# Refining a Nanobody Interface on a DUF6973 Domain from Dokdonia

Target (DUF6973 domain-containing protein): MNVWAVVKSMDFKQLWSLFWLSARHPRFVIPTIRGTRKTVAICNKHYGKKQHLNGPENAFRHALWNMLIVHLSVRRGLPLQRSLAWAKRFTDLHEDFSPNAPLERAMDLHNNRVGRDLITSLCGQDEEQLVTQLLEMVPLSRKRTSLKEIQPCDTILVHLE
Starting nanobody: QVQLVETGGGLVQAGGSLRLSCVASGGLSGVVAVGWFRQAPGKERDFVAGILLRSNLTYYQDSVKGRFTISRDNAKNTVYLQMNSLKPEDTAVYYCKAVKRKSENSWKYDEVWGRGTLVTVSS

This is the structural model for those sequences.
């Protein structure tokens, strides 16, 4: 999946919201594009189409996405706390536009947050080390079947199947 | 070939402590992560705590944070779960799970489970 294919699939409201968000935070645009492209490439290499299902591979994709946006933003000199806030706002917007059931959305938001929490713990590591450690967590991920099972303080990847 | 044996389970009164051990026969060579899971009667096996062996990063289910501690002793090829302030809700069979890299140049992993050890917490 490339950036242009994603943009072409978006309706006008989504494009307008993305434009406004990007215009208000221009220094984050390049790290976000690069982080998204790297996430797609890594996930395609390791998981193929499984990353788009509701299994542990999708959990990895969401966490990695947030980790790489933050990592690349910090490497460009952006402050960590602003980079975390940006990654949250950007990925929340993506989840708001996704036609997912409430449980799927809650899982995706949770895994997005796990990625942001992990990058704060792994600060100073390079991209390869970050990816490797996240891959090691995938076999320890948790299956969840209800909204109340998704705990706000958990730092564990979760999935439906 | 890694084989896991859990020990340290038993009966304990609420508020008490137990230390579970997960011994890796054949050693921890090639093992990159270890997790503790538990299965209460009638429920699915659920994650409790994990450790990434390269970084010693530890992480926990919210319900056990502050009460349980996962740790390792490489000399003994053992991962521990120290369980303090135990509650009747912690009653379950506890399993350890090892994540082992299939090969040095692979991002694919094998998963190995132990046989489990019963923990019973009486009120």
């Amino acid at each position: 999946m490339n950036v242009w294919a994603v943009v072409k699939s978006m309706d006008f409201k989504q494009l307008w919201s993305l434009f406004w968000l990007s215009a208000r935070h221009p220094r984050f645009v390049i790290p976000t594009i690069r982080g998204t492209r790297k996430t797609v490439a890594i996930c395609n290499k390791h998981y193929g189409k499984k990353q788009h299902l509701n299994g542990p591979e999708n959990a990895f994709r969401h966490a990695l996405w947030n980790m790489l946006i933050v990592h690349l933003s910090v490497r460009r000199g952006l402050p960590l706390q602003r980079s975390l806030a940006w990654a949250k706002r950007f990925t929340d917007l993506h989840e708001d536009f996704s036609p997912n059931a409430p449980l799927e959305r809650a899982m995706d938001l949770h895994n997005n947050r796990v990625g942001r929490d992990l990058i704060t713990s792994l600060c100073g590591q390079d991209e390869e080390q970050l990816v490797t450690q996240l891959l090691e967590m995938v076999p320890l991920s948790r299956k969840r079947t209800s909204l109340k099972e998704i705990q706000p303080c958990d730092t564990i990847l979760v999935h439906l199947e | 070939q890694v084989q896991l044996v859990e020990t340290g389970g038993g009966l304990v009164q609420a508020g008490g402590s137990l230390r579970l051990s997960c011994v890796a026969s054949g050693g921890l060579s090639g093992v990159v992560a270890v997790g503790w899971f538990r299965q209460a009667p009638g429920k699915e096996r659920d994650f409790v705590a994990g450790i990434l062996l390269r970084s010693n990063l530890t992480y926990y289910q919210d319900s056990v944070k502050g009460r349980f501690t996962i740790s390792r002793d490489n000399a003994k090829n053992t991962v521990y779960l120290q369980m303090n302030s135990l509650k009747p809700e912690d009653t379950a069979v506890y399993y350890c799970k090892a994540v082992k890299r299939k090969s040095e140049n692979s991002w694919k992993y094998d998963e190995v489970w132990g046989r489990g050890t019963l923990v019973t917490v009486s009120s």

## The site and the starting interface

Everything said here about structure and binding is computed, not measured. Residues are numbered sequentially along each chain, not by an antibody scheme.

The site combines helices with neighboring loops. It offers an oily patch around Leu118 and Leu122, an acidic residue at Glu136, a basic stretch from Arg142 to Arg144, and a loop through Pro139 and Leu140.

The nanobody meets it with its three binding loops (CDRs) and part of its framework. In CDR2, Leu52 lies against the target's Gln133, Glu136 and Met137, Arg54 forms a salt bridge with Glu136, and Tyr59 contacts Met137 and Ile156. In CDR3, Trp107 contacts His46 and Leu135, while Tyr109 touches Leu135, Glu136 and Pro139. Framework Asp46 pairs with Arg142 and Arg144. This design is the first current lead.

## Step 1: Y59F/W107H/Y109R

Y59F in CDR2 and W107H and Y109R in CDR3 are, together, predicted to be tolerated, with no real change in binding; the current lead stays. Tyr59 touches the target's Met137 and Ile156, and Phe59 adds Leu118 and Thr155. In CDR3, His107 loses the steady contacts of Trp107 with His46 and Leu135, and Arg109 only grazes Leu135 and Glu136. The wider aromatic contact at 59 may offset these losses, but the substitutions are not separated.

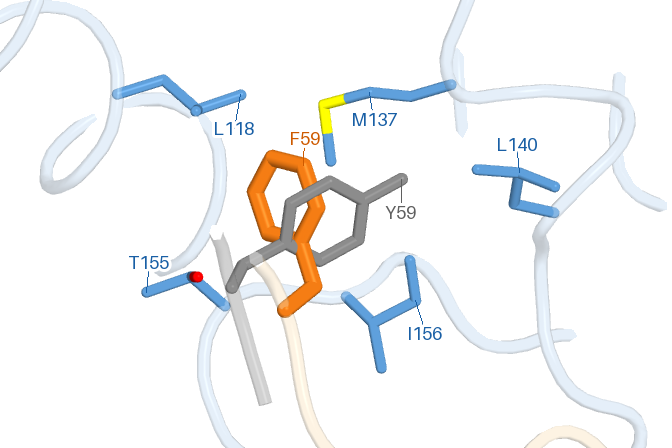
Y59F, with the old side chain in gray, the new one in orange and target residues Leu118, Met137, Leu140, Thr155 and Ile156 in blue. Only one of the repeated predictions is pictured each time, with dashes for its possible hydrogen bonds; some don't hold up in repeat predictions, and the text doesn't count them.

## Step 2: R54S/S55I/E111P

R54S and S55I in CDR2, with E111P in CDR3, are predicted to bind worse, so the current lead is kept. Arg54 has a salt bridge with the target's Glu136; Ser54 makes only slight contact there. Ile55 replaces the hydrogen bond of Ser55 to Gln133 with nonpolar contact, and Pro111 mostly gives up Glu111's contact with Pro139. A new salt bridge from the binder's Glu44 to the target's Lys143 does not make up the difference. Losing a positive charge opposite Glu136 is a likely contributor, though not an isolated one.

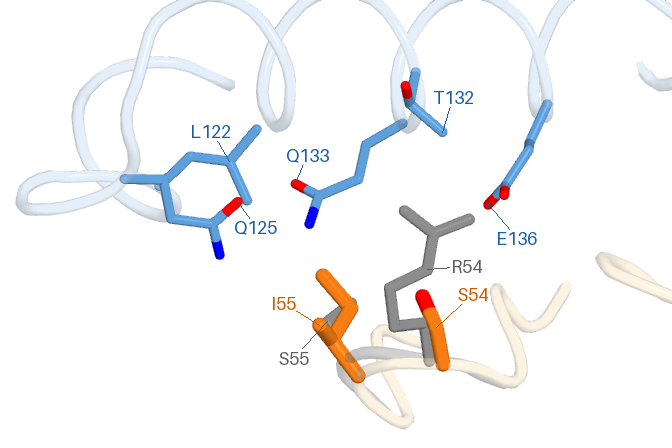
R54S and S55I beside target residues Leu122, Gln125, Thr132, Gln133 and Glu136.

## Step 3: L57I

L57I, a single CDR2 substitution, is predicted to bind worse, and the current lead does not change. Leu57 lightly touches the target's Leu118, Ser121 and Leu122. Ile57 rests more firmly on Leu122, yet two neighbors lose contacts: Leu52 with Gln133, and Tyr109 with Pro139. The gain at one residue probably costs more than it returns.

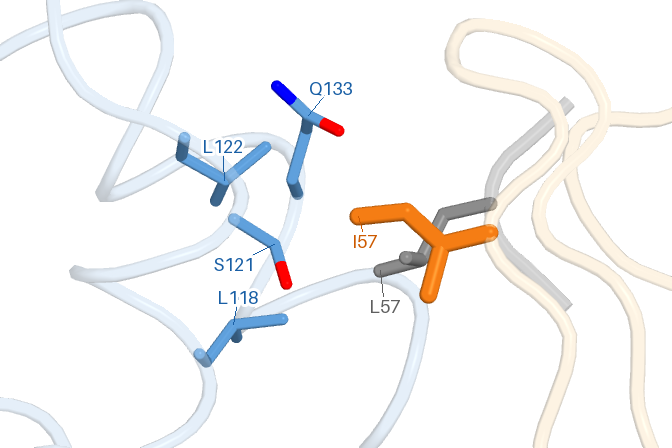
L57I beside target residues Leu118, Ser121, Leu122 and Gln133.

## Step 4: G35W/L52H

G35W in CDR1 and L52H in CDR2 are predicted to be severely damaging as a pair; the current lead remains. Gly35 sits close to the target's Leu140 with only light contact, while Leu52 lies against Gln133, Glu136 and Met137. The model finds no reliable placement for the variant, so its new contacts cannot be read. A large Trp where there was no side chain may crowd the interface, but L52H could be equally responsible.

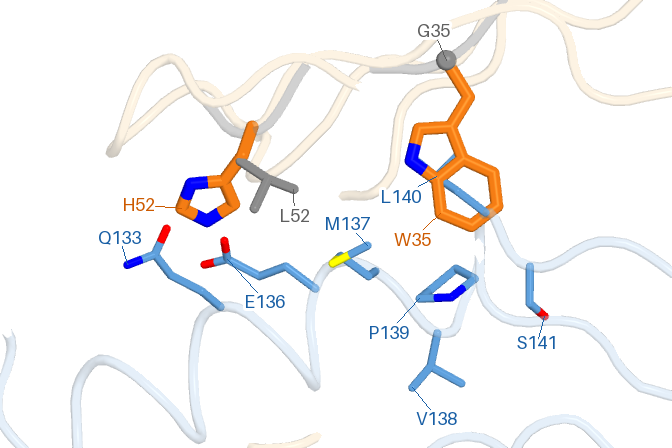
L52H and G35W, with the variant laid onto the earlier design's pose, near target residues Gln133, Glu136, Met137, Val138, Pro139, Leu140 and Ser141.

## Step 5: G35D/L57I/Y109H

G35D in CDR1, L57I in CDR2 and Y109H in CDR3 are jointly predicted to bind much worse, leaving the current lead in place. The modelled complex is not dependable enough to assign contacts to any of the three new residues. L57I is already unfavorable alone, but its plain loss there is smaller than the large one here. The added charge at 35, near the target's Leu140, may contribute, as may the loss of Tyr109 from Leu135, Glu136 and Pro139.

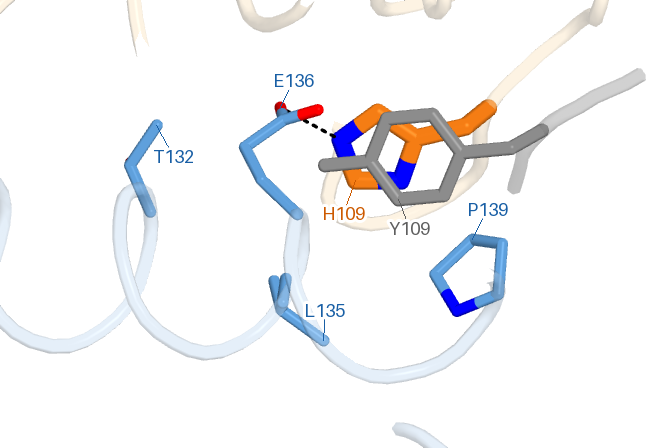
Y109H beside target residues Thr132, Leu135, Glu136 and Pro139.

## Step 6: L52F/R54K/R101I

L52F and R54K in CDR2, with R101I in CDR3, are predicted to be highly damaging, and the current lead stands. Leu52 contacts the target's Gln133, Glu136 and Met137, Arg54 pairs with Glu136, and Arg101 lightly meets Thr132. No trustworthy pose emerges for the variant. Lys54 keeps the positive charge, so charge loss at 54 cannot be the reason; the larger Phe52 may fit poorly, but the contacts do not settle it.

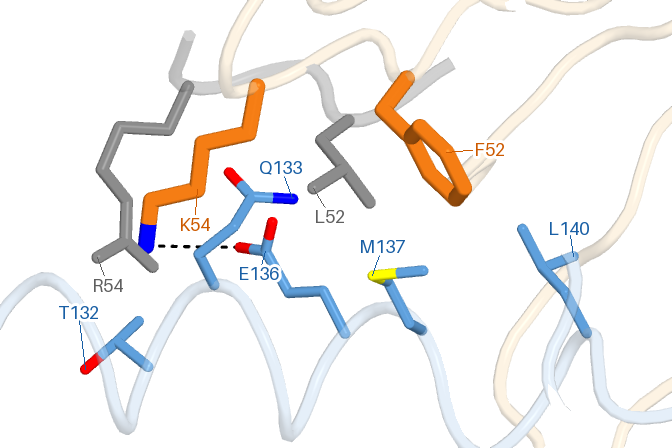
L52F and R54K beside target residues Thr132, Gln133, Glu136, Met137 and Leu140.

## Step 7: L57F/Y109F

L57F in CDR2 and Y109F in CDR3 are predicted to bind better, and the pair is carried forward as the current lead. Phe57 turns Leu57's light touch on the target's Leu118, Ser121 and Leu122 into firm contact. Phe109 keeps Leu135 and Pro139 but gives up Glu136. Elsewhere, Trp107 reaches Thr132, and Asp62 gains a hydrogen bond to the backbone of Asp154 as Lys65 loses one to the backbone of Cys153. The larger aromatic surface at 57 probably helps, though Y109F shares any credit.

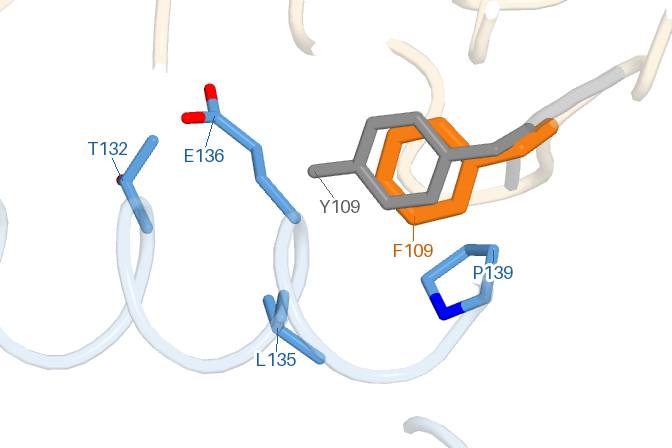
Y109F beside target residues Thr132, Leu135, Glu136 and Pro139.

## Step 8: G35F/G50R/W107R

G35F in CDR1, G50R in CDR2 and W107R in CDR3 are predicted to be strongly damaging together; the current lead is unchanged. Gly35 and Gly50 both lightly touch the target's Leu140, and Trp107 contacts His46, Thr132 and Leu135. With no reliable pose, the replacement contacts are unknown. Two bulky side chains in place of glycines may crowd the area near Leu140, while W107R also removes an aromatic anchor.

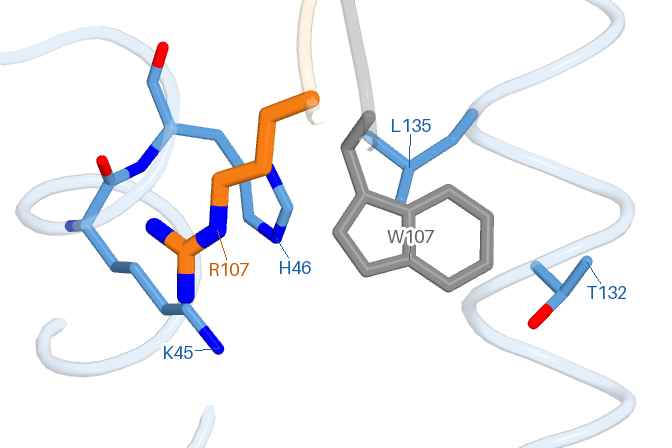
W107R, with the variant laid onto the earlier design's pose, near target residues Lys45, His46, Thr132 and Leu135.

## Step 9: N105G

N105G, alone in CDR3, is predicted to be tolerated, with binding essentially level, so the current lead is retained. Neither Asn105 nor Gly105 has a steady contact with the target. That absence fits the neutral result.

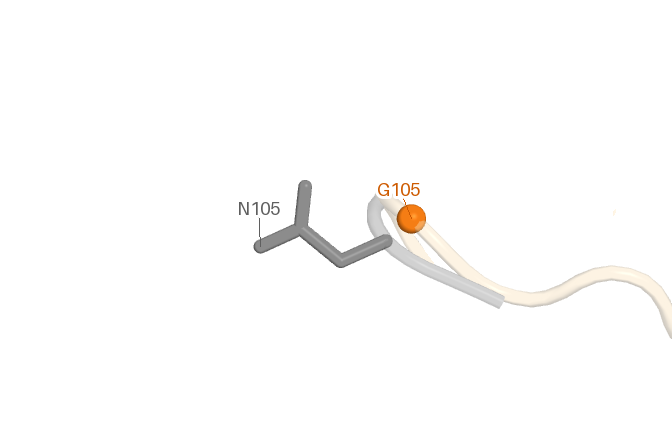
N105G, with no target residue close enough to be drawn.

## Step 10: L52R/Y59M/W107N

L52R and Y59M in CDR2, with W107N in CDR3, are predicted to bind far worse, and the current lead holds. Three contact residues change at once: Leu52 at the target's Gln133, Glu136 and Met137; Tyr59 at Met137 and Ile156; and Trp107 at His46, Thr132 and Leu135. The variant's pose is too uncertain to show what replaces them. Losing two aromatic side chains together may weaken the interface, but no single substitution can be blamed.

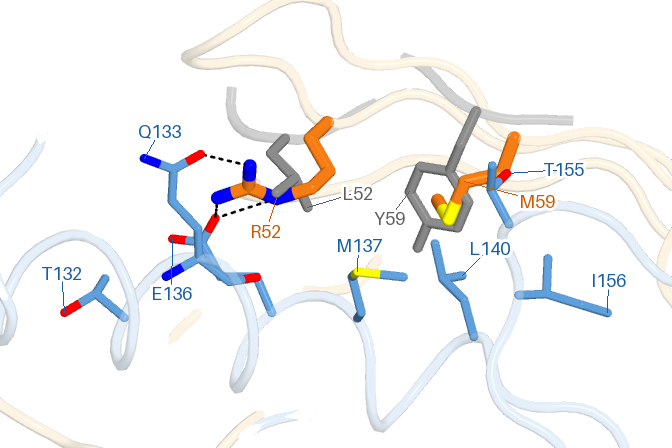
L52R and Y59M beside target residues Thr132, Gln133, Glu136, Met137, Leu140, Thr155 and Ile156.

## Step 11: F57M/K97H

F57M in CDR2 and K97H in CDR3 are predicted to be very damaging in combination, and neither is carried forward. Phe57 rests on the target's Leu118, Ser121 and Leu122, while Lys97 hydrogen-bonds to the backbone of Pro139. Neither new residue has contacts that can be read with confidence. Met57 is still nonpolar but lacks the aromatic ring, which may matter; the share due to K97H is unknown.

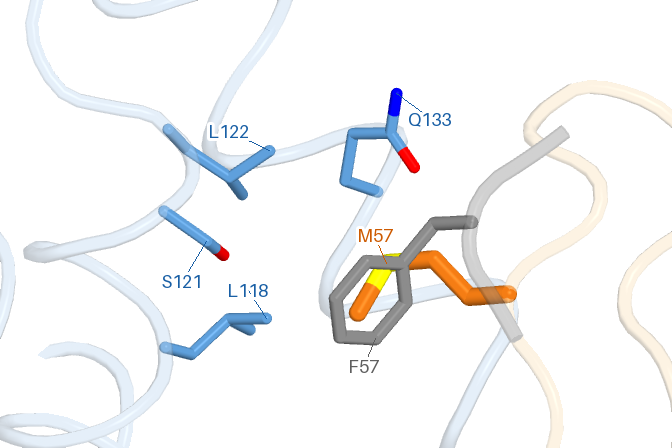
F57M beside target residues Leu118, Ser121, Leu122 and Gln133.

## Step 12: A33S

A33S, a lone CDR1 substitution, is predicted to be advantageous and becomes part of the current lead. Ala33 only brushes the target's Glu136 and Leu140, whereas Ser33 hydrogen-bonds to the backbone of Glu136. Trp107 also gains Ile42, Tyr47 and Phe60, though it loses Thr132; Asp62 loses its bond to Asp154, and Val99 its contact with Leu140. The small polar side chain likely helps by supplying a hydrogen bond that alanine's cannot make.

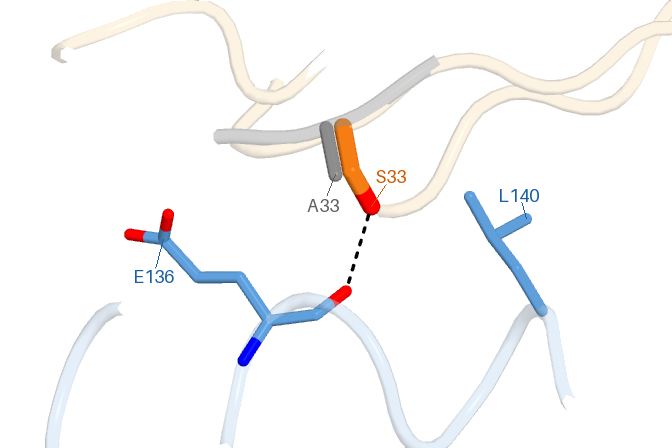
A33S beside target residues Glu136 and Leu140.

## Step 13: L52A/Y59S/F109L

L52A and Y59S in CDR2, with F109L in CDR3, are predicted to bind much worse, so the current lead persists. Ala52 keeps only Glu136 of Leu52's three target contacts, Ser59 merely skims Leu140, Arg142 and Ile156, and Leu109 has just a faint contact with Leu135. The binder shifts on the target. Arg54 and Ser55 gain hydrogen bonds to Glu136, but Ser33 loses its own, and Asp46 loses its salt bridge with Arg142. Three smaller side chains probably leave too little nonpolar contact.

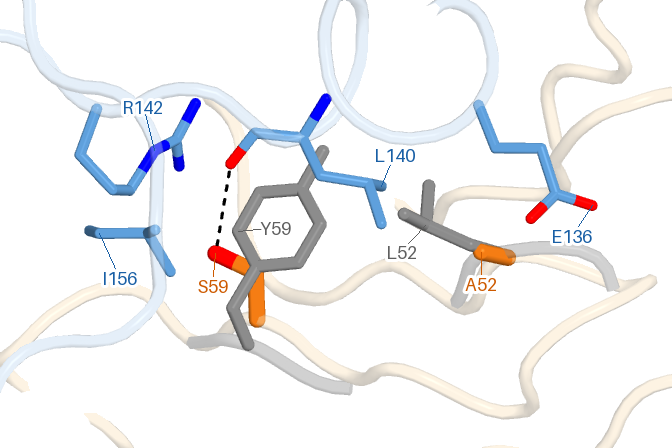
Y59S and L52A, with the old binder laid onto the new pose, near target residues Glu136, Leu140, Arg142 and Ile156.

## Step 14: V99A/E104P/N105G

V99A, E104P and N105G, all in CDR3, are predicted to bind better together and are carried into the current lead. Ala99 still rests on the target's Pro139, and positions 104 and 105 have no steady target contact before or after. The one recorded gain is Ser33 against Leu140. These contacts explain little of the improvement. N105G is neutral alone in an earlier lead, but the three are not separated here.

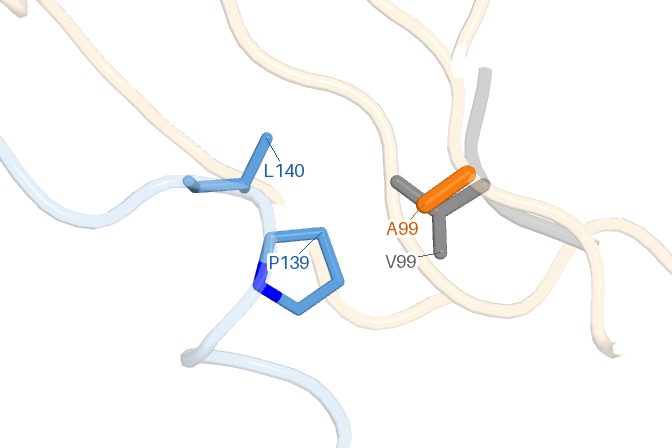
V99A beside target residues Pro139 and Leu140.

## Step 15: A99H/W107T

A99H and W107T in CDR3 are predicted to be severely damaging together, and the current lead is not altered. His99 keeps Pro139, hydrogen-bonds to its backbone and adds Leu140. Thr107, however, retains only His46 from Trp107's set of Ile42, His46, Tyr47, Phe60, Val131 and Leu135. Ser33 also loses its hydrogen bond to the backbone of Glu136. Threonine is much smaller than tryptophan, so the lost contact at 107 is a plausible main cause, though A99H is not cleared.

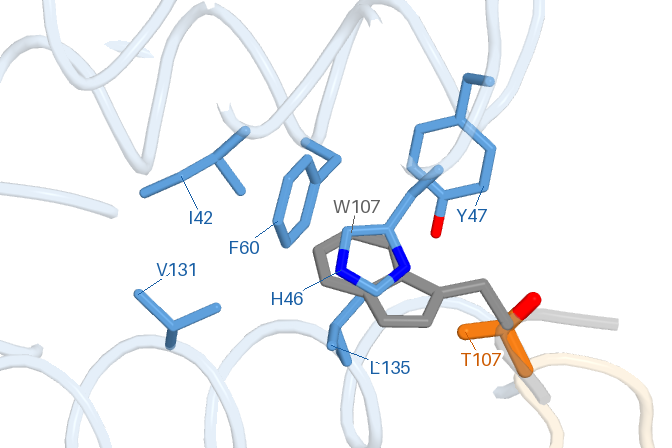
W107T beside target residues Ile42, His46, Tyr47, Phe60, Val131 and Leu135.

## Step 16: V32K/S55Y

V32K in CDR1 and S55Y in CDR2 are predicted to be tolerated as a pair, with binding about equal, and the current lead stays as it is. Lys32 still contacts the target's Glu136, and Tyr55 exchanges Ser55's hydrogen bond to Gln133 for contact with Thr132 and Gln133. Arg101 gains a salt bridge with Glu136, but the binder's Lys108 comes near the target's Lys50, where like charges repel. Such gains and costs may cancel.

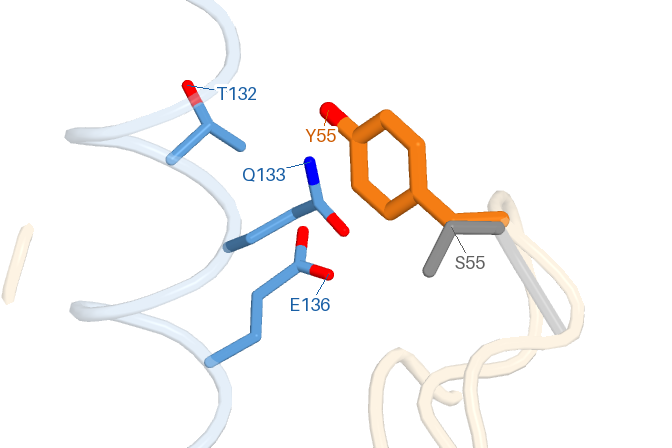
S55Y beside target residues Thr132, Gln133 and Glu136.

## The final design

The best design overall is the lead from Step 14, carrying A33S, L57F, V99A, E104P, N105G and Y109F. It is predicted to bind far better than the starting nanobody, with a confidently modelled interface, though whether it really binds is unknown.

Final nanobody: QVQLVETGGGLVQAGGSLRLSCVASGGLSGVVSVGWFRQAPGKERDFVAGILLRSNFTYYQDSVKGRFTISRDNAKNTVYLQMNSLKPEDTAVYYCKAAKRKSPGSWKFDEVWGRGTLVTVSS

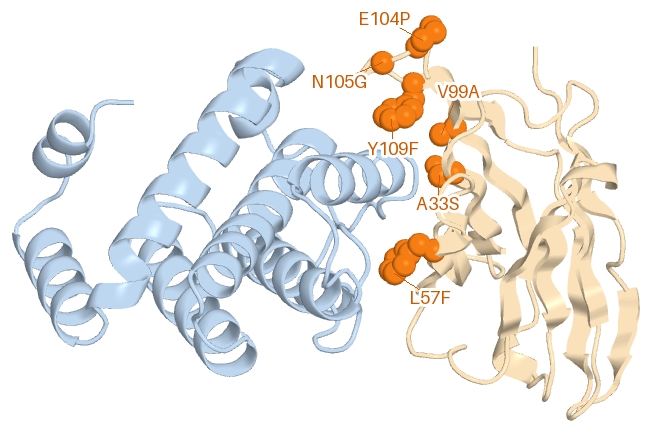
The whole final complex, with the target in pale blue, the binder in pale orange and the side chains that differ from the start as orange spheres.

## What this target wants from a binder

The predictions favor a broad nonpolar interface with a few well-placed polar contacts. Binder position 57 faces the target's Leu118, Ser121 and Leu122 and seems to want a large aromatic: Phe appears in an improved pair, Ile is worse alone, and Met falls in a failed pair. Position 33 has the clearest lesson, since serine alone improves on alanine, with a hydrogen bond to the backbone of Glu136.

Leucine is the safest choice at 52, as His, Phe, Arg and Ala all occur in much worse combinations. At 107, Trp fills the pocket lined by Ile42, His46, Tyr47, Phe60, Val131 and Leu135. Arg, Asn and Thr accompany large losses there, but His sits in a tolerated set, so the need for Trp is not absolute. Position 59 looks best aromatic, as Tyr or Phe. Phe suits 109, although Arg is tolerated in an early combination.

Arg54 is worth keeping opposite Glu136, and Asp46 opposite Arg142 and Arg144, though position 46 is never varied. Bulky or charged residues at Gly35 are best avoided: Trp, Asp and Phe all appear in strongly damaging sets. Position 55 is more forgiving, with Tyr tolerated alongside V32K. Away from direct contact, N105G is neutral alone, yet the Step 14 trio shows that CDR3 changes with little visible contact can still accompany a predicted gain.